An isoleucine on a helix of 4-hydroxy-tetrahydrodipicolinate reductase from Chlorobium phaeobacteroides stands out at this site, with leucines and tyrosines of a 67-residue minibinder gathered around it. All structures here are computed, and every outcome is a prediction drawn from them, not a measurement.

Target sequence: MKYTLVGNGRMGQQVLGAIEASGEHTVHDILDVDAEISEQSFSGSDVIVDFTVRDAFLVNLPAMLASRVPVVVGTTGWDREMSIVRSMVEKSGSSLLYSANFSLGVNVFLRTVREAARMIAPFEDFDIAFSEQHHTAKADFPSGTALRAAEMILEANSRKKSIISQLSTDRKIEPDELQVAAIRLGSVFGQHAAAINSESDDIVVSHTARNRKGFAGGAVQAGKWLAQKHTEQPGFYTMDDFLDEVLG

Starting binder: SELLREYIELLKQYLAAAIAAGDKSPFNAAAFGDDGDDDQYRGFKTDNDDLAFVIRRLEEILRREEQ

Folding the sequences together gives this model.
């Protein structure tokens, strides 16, 4: 398939490398910050991959949709505009797939955690907590992956009703509070774990990221799926829609 | 350009509602593509001024298309 890349930053270069390494796909064009993007910019493309910034994505979206070329979006920061973007995609007759994280390993980990949280929900003796570790240069906590994991746990296990990212010295944690702990340590690239505990058992589901290659590979695979899905059923999709079809 | 007009209108309606509500745009952690390098995946500190800029850019594009 012929991919056109919107954005030539660090993620754009990773996607370029993954396409070239595939032996199956080709880069049709690379559109950088200085490119004037119109509907015609995507002529001859099978898939668009957008890794830019919020403002650029929101400005470029109409041209991408008007091209009728399906677009894979890894650009974040537009959650508040999500319902508007969904509406525009549905009205355009084109397709868009969005994910904040295209790593297949992270997505498999998140689904494993959700399923574990769901399975223990009927059994009141089981409790669950979540933790993450990243390097000391990371300013935010919890991590985006940890927040996503926490959301999925709350959706799957109604005994957890809220997230606690900081313990208090003047009260106990409540049974309906999901703790999300963060450690900032040296040069740790990224580690996440769900810990499940009962009187008799400890269960740990963990993921360690060693590099960024998984993000780019996942985006390319999602693009291949989206191009096929677009011919049958244009619309707004997520990484979960892709994985639901592939994993059954 | 009909789709572009509708998109601009929806963004304007959203911005107007956000301003009327006195919306503060705190750091949005859900905007991170996270797996070990926060400098590259740090989301925008989204606020109403940034959306106003996006709307102005889209209006410029619409004007060019309609001349």
């Amino acid at each position: 398939m012929k991919y056109t890349l919107v954005g030539n930053g660090r993620m754009g270069q990773q996607v370029l490398g993954a396409i070239e390494a595939s032996g199956e796909h080709t880069v049709h064009d690379i559109l950088d910050v200085d490119a004037e993007i119109s509907e015609q910019s995507f002529s001859g493309s099978d898939v668009i991959v957008d890794f830019t910034v919020r403002d650029a994505f929101l400005v470029n979206l109409p041209a991408m949709l008007a091209s009728r070329v399906p677009v894979v979006v890894g650009t974040t920061g537009w959650d508040r505009e999500m319902s508007i973007v969904r509406s525009m995609v549905e009205k355009s007759g084109s397709s868009l797939l969005y994910s904040a994280n295209f790593s297949l390993g992270v997505n498999v980990f998140l689904r494993t955690v959700r399923e574990a949280a769901r399975m223990i929900a009927p059994f009141e003796d089981f409790d669950i907590a979540f933790s993450e570790q990243h390097h000391t240069a990371k300013a935010d906590f919890p991590s985006g992956t940890a927040l996503r994991a926490a959301e999925m746990i709350l959706e799957a296990n109604s005994r957890k009703k809220s997230i606690i990212s900081q313990l208090s010295t003047d009260r106990k944690i409540e049974p309906d509070e999901l703790q999300v702990a963060a450690i900032r340590l040296g040069s740790v690239f990224g580690q996440h774990a769900a810990a499940i505990n009962s009187e008799s058992d400890d269960i740990v589901v963990s993921h360690t990221a060693r590099n960024r290659k998984g993000f780019a590979g996942g985006a390319v695979q999602a693009g291949k799926w989206l191009a096929q899905k677009h011919t049958e059923q244009p619309g707004f999709y997520t990484m979960d829609d892709f994985l639901d079809e592939v994993l059954g | 350009s009909e789709l572009l007009r509708e998109y601009i209108e929806l963004l304007k309606q959203y911005l107007a509602a956000a301003i009327a509500a006195g919306d503060k745009s705190p750091f949005n952690a859900a905007a991170f593509g996270d797996d070990g390098d926060d400098d590259q995946y740090r989301g925008f500190k989204t606020d109403n001024d940034d959306l106003a800029f996006v709307i102005r850019r889209l209006e410029e594009i619409l004007r060019r298309e309609e001349q």

That isoleucine is target I84, covered by Y7, L10, L11 and Y14 of the binder's first helix. The second helix lies over target V59, and an acidic connecting loop reaches target R10 and R212. Each round is compared with the reference, the best design so far.

Problem 1. Binder loop residue D39 has no lasting target contact. What does D39S do?

Solution. The modelled interaction gets stronger, and D39S enters the reference. Serine finds no steady partner either, but the binder shifts: its F27 and D47 gain contacts with target R54, and its D35 with target R212. Removing a charge may let the acidic loop settle differently.

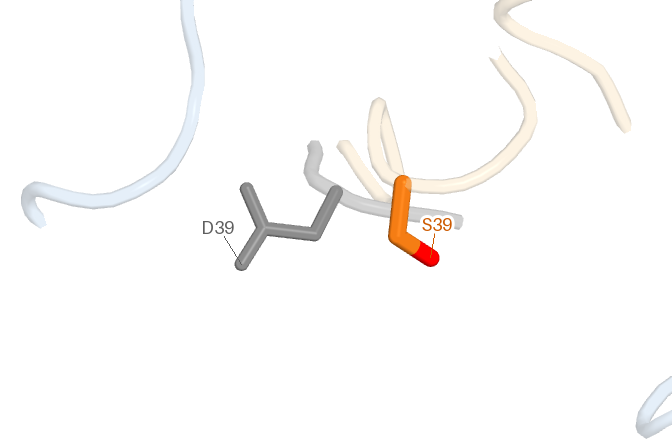
Binder D39S, old side chain gray and new orange, with no target residue (blue in other close-ups) near enough to draw. Here and below, any dashes link polar atoms that lie close in one sampled model; the description keeps to bonds found in a majority of the models.

Problem 2. Binder loop residue D34 hydrogen-bonds to target H134 and T145 and touches H192. How does D34H fare?

Solution. It is predicted to be harmless, and the reference stands. Histidine lies against target M11, F51, G74, A100 and F215, while the repositioned loop loses salt bridges to target R10 and R212. Gains and losses plausibly cancel.

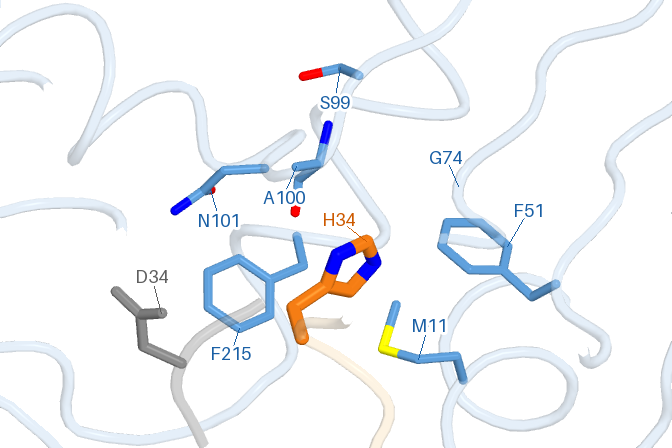
D34H, with the old binder overlaid on the new pose, near target M11, F51, A100 and F215.

Problem 3. L51, in the binder's second helix, grazes target R54, L58 and E81. What follows from L51V?

Solution. The modelled interaction gets weaker, so leucine stays. Valine no longer reaches target L58, and binder L11 and D35 lose contact with target I84 and R212, respectively. The longer leucine may help seat the helices, and it generally suits a helix better than valine.

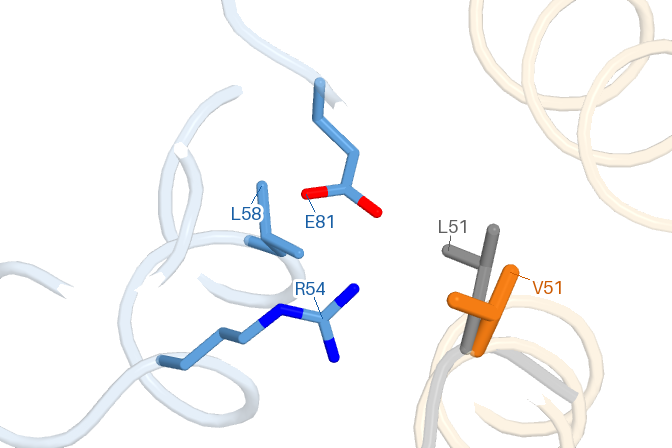
L51V beside target R54, L58 and E81.

Problem 4. Binder loop residue D35 forms a salt bridge with target R212, and second-helix D47 does so with target R54 and R80. What happens with D35A and D47L together?

Solution. The pair is predicted to be helpful, and both are carried forward. In a shifted pose, A35 only brushes target R10, while L47 rests against target R54 and R80 and hydrogen-bonds to the latter through its backbone. Leucine may suit the arginines' hydrocarbon stems, but neither substitution is tested alone.

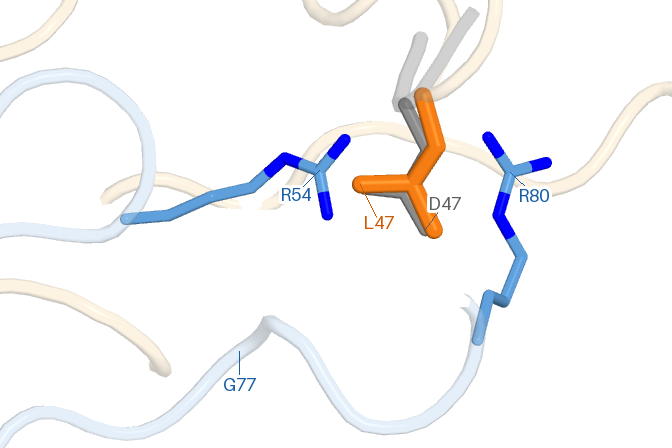
D47L with target R54, G77 and R80.

Problem 5. In the binder loop, F27 skims target R54 and D38 has no stable partner. What do F27Y and D38S achieve?

Solution. The modelled interaction holds level, and the pair is not kept. Y27 lies more fully against target R54, and the backbone of binder A31 hydrogen-bonds to target T76. These added contacts do not explain the flat result.

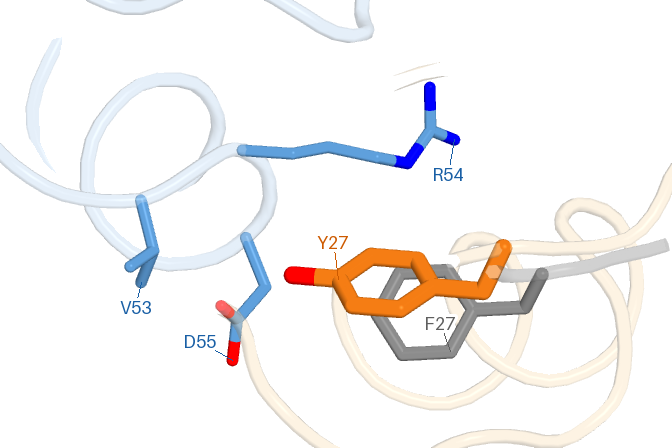
F27Y near target V53, R54 and D55.

Problem 6. Binder D34 now lightly touches target G9, R10 and V53. Does reversing its charge with D34R matter?

Solution. The reversal is predicted to be harmless, leaving the reference as it is. Arginine forms salt bridges with the target's D32 and D34. The cost of ordering a long side chain and shedding its water may offset them.

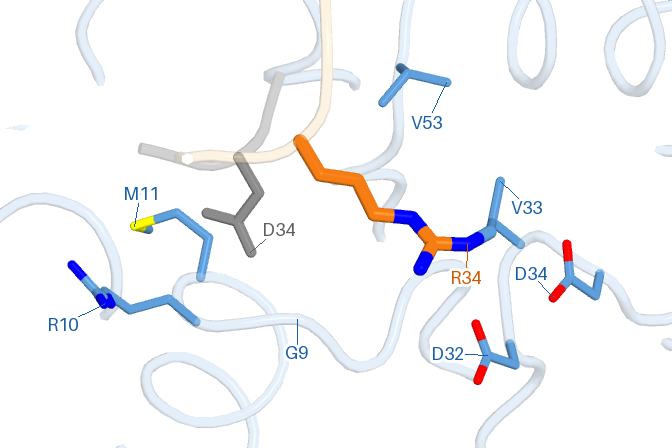
Binder D34R among target D32, V33, D34 and V53.

Problem 7. F53, in the binder's second helix, makes glancing contact with target D55. What comes of F53K?

Solution. Predicted binding hardly moves, and phenylalanine remains. Lysine pairs with target D55, but the pose changes, and salt bridges from binder R42 to target D55 and binder R64 to target E36 disappear. This looks like a trade of charge pairs.

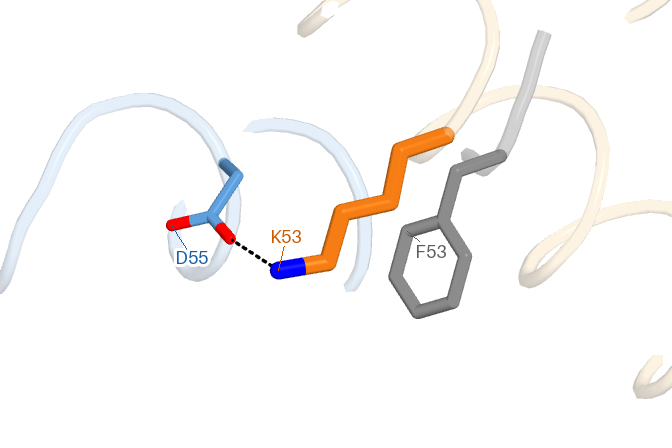
F53K next to target D55.

Problem 8. Binder L10 leans on target I84 from the first helix. How does L10I compare?

Solution. It is predicted to be harmless and is not adopted. Isoleucine meets the same target residue, suggesting that either hydrophobic shape serves.

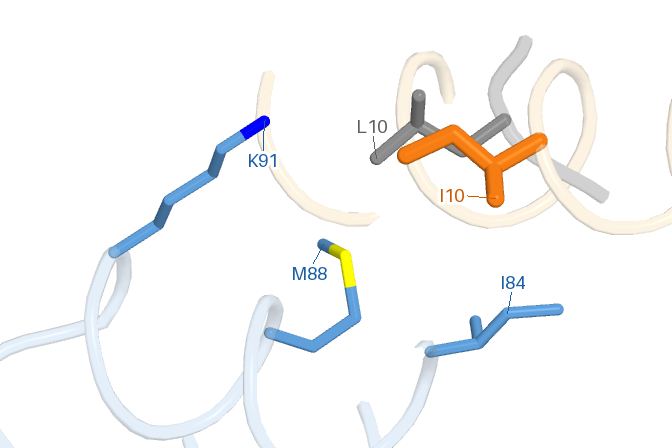
L10I with target I84, M88 and K91.

Problem 9. Binder L3, early in the first helix, contacts target M88 and S92. What is the effect of L3F?

Solution. The modelled interaction is about as strong as before, so L3 stays. The ring also reaches target P62, L65 and K91, but binder R42 loses its salt bridge and binder R57 leaves target V59. Those losses may balance the wider coverage.

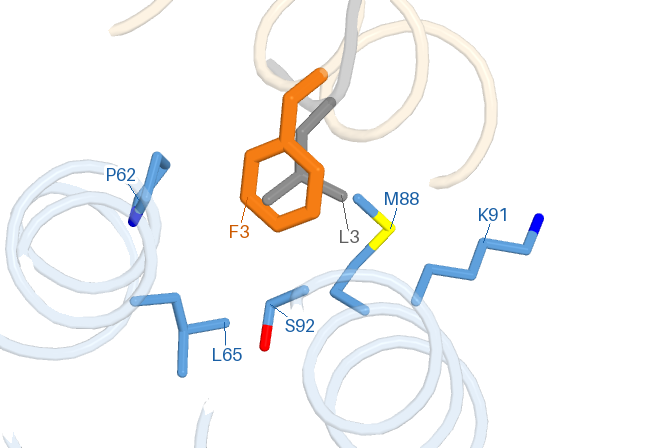
L3F amid target P62, L65, M88, K91 and S92.

Problem 10. Binder Y14 sits against target R80 and I84, while binder D38 still lacks a partner. What about Y14Q with D38S?

Solution. Together they are predicted to be harmless, and the reference is unchanged. Glutamine keeps both neighbors and hydrogen-bonds to target E81 and the R80 backbone, while S38 just reaches target A139. Polar bonds may compensate for the missing ring.

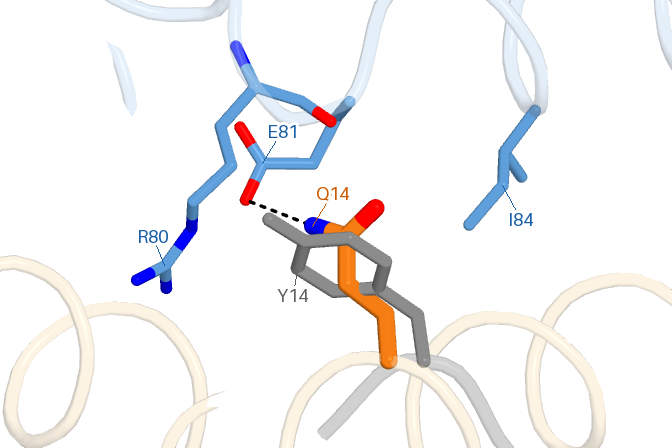
Y14Q beside target R80, E81 and I84.

Problem 11. Binder Y14 contacts target R80 and I84, and binder A35 grazes target R10. How does Y14Q fare with A35D?

Solution. There is little change in the modelled interaction, and neither is retained. Q14 bonds as before, and D35 regains its salt bridge to target R212. That aspartate can return without evident cost hints, without proving, that D47L mattered more in round 4.

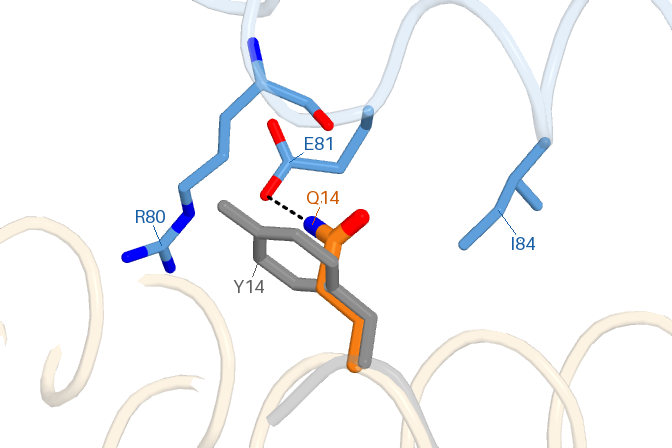
Y14Q with target R80, E81 and I84.

Problem 12. Binder loop residue F32 rests on target G77. What does F32D bring?

Solution. The substitution is predicted to be harmless, and the reference holds. Aspartate sits loosely near target K138, R212 and F215, while the backbones of binder A31 and G33 hydrogen-bond to target T76 and R212, respectively. The loop seems able to rearrange around the change.

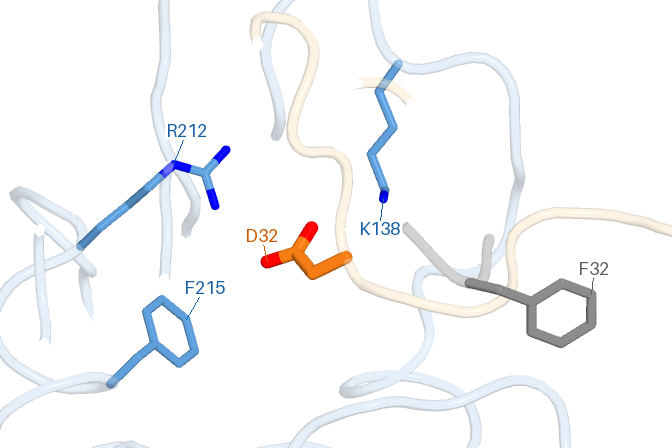
F32D, with the old binder overlaid on the new pose, near target K138, R212 and F215.

Problem 13. Binder F27 has only marginal contact with target R54. What does F27Y do alone?

Solution. The modelled interaction gets slightly stronger, and F27Y joins the reference. The pose adjusts, bringing binder Y27 and D50 against target R54 and binder F53 against target D55. Tyrosine's ring may suit the arginine, though the benefit is small and was not apparent alongside D38S in round 5.

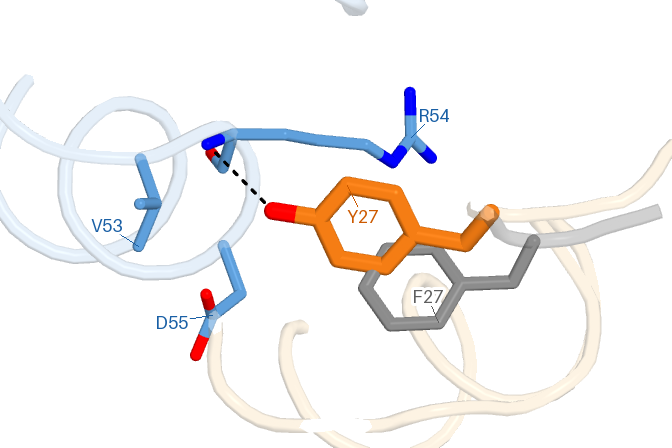
F27Y beside target V53, R54 and D55.

Problem 14. D50, in the binder's second helix, forms a salt bridge with target R54 but lies near the like-charged target D55. What results from D50S?

Solution. It is predicted to be probably harmful, so D50 stays. Serine hydrogen-bonds to both target residues, but the salt bridge is gone, and in the altered pose binder D37, Q40 and R42 lose contacts. Attraction to the arginine may outweigh repulsion from the aspartate.

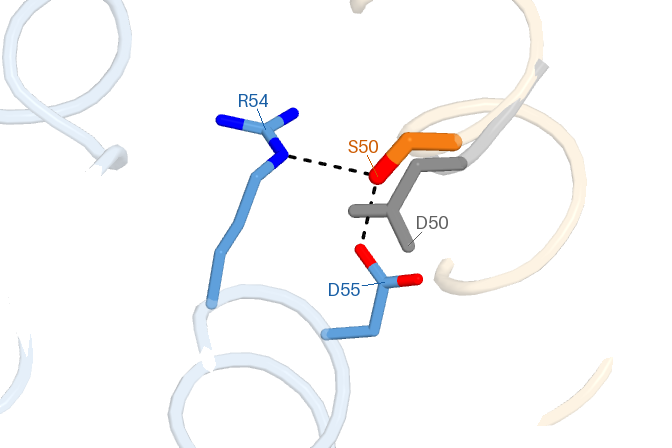
D50S with target R54 and D55.

Problem 15. Binder loop residue G33 scarcely reaches target K138. How does G33H turn out?

Solution. The modelled interaction gets slightly weaker, and glycine is retained. Histidine contacts target A100 and G144, but binder D50 no longer nestles against target R54. Glycine may allow a loop shape that a bulky residue disturbs.

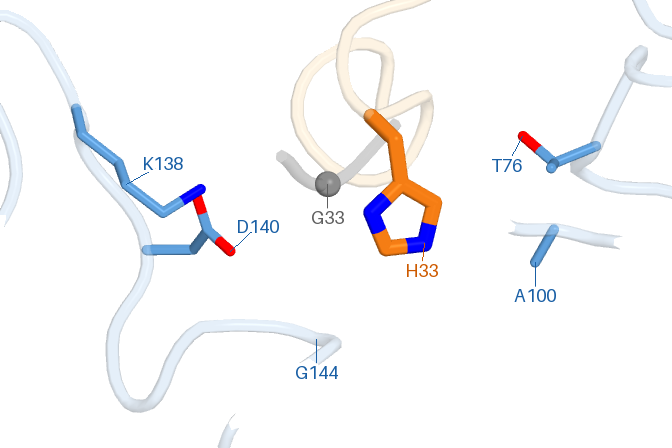
G33H near target T76, A100, K138, D140 and G144.

The best design overall carries F27Y, D35A, D39S and D47L, and its predicted binding is far better than that of the start.

Final binder: SELLREYIELLKQYLAAAIAAGDKSPYNAAAFGDAGDDSQYRGFKTLNDDLAFVIRRLEEILRREEQ

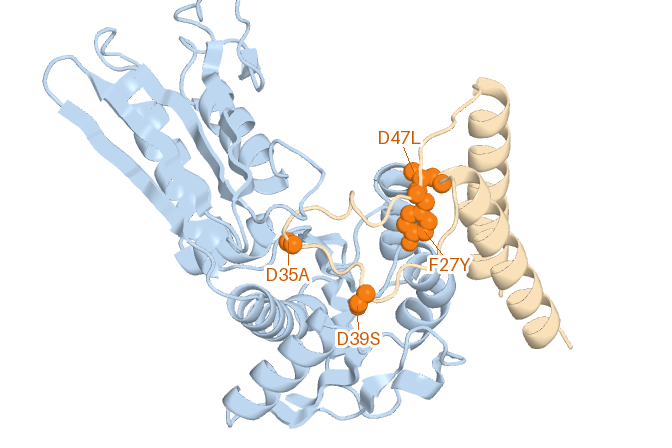
The final complex, target pale blue and binder pale orange, with side chains that differ from the start as orange spheres.

The predictions favor a binder that covers the target's helical patch of L58, V59, P62, I84 and M88 with hydrophobic side chains. Binder L3, L4, Y7, L10, L11, Y14, V54 and L58 provide that cover, flanked by salt bridges from binder E6 and R64 to target K91 and E36. Most of these positions are untested, and the alternatives at 3, 10 and 14 bring no predicted gain.

Around target R54 and R80, the favored binder has tyrosine at 27, leucine at 47 (introduced with alanine at 35), leucine at 51 and probably aspartate at 50. In the loop, the predictions prefer serine to aspartate at 39 and tolerate quite different side chains at 32 and 34. They argue against shortening binder L51 to valine, replacing binder G33 with histidine and, less certainly, removing the charge of binder D50. An added contact or salt bridge does not by itself make the modelled interaction stronger.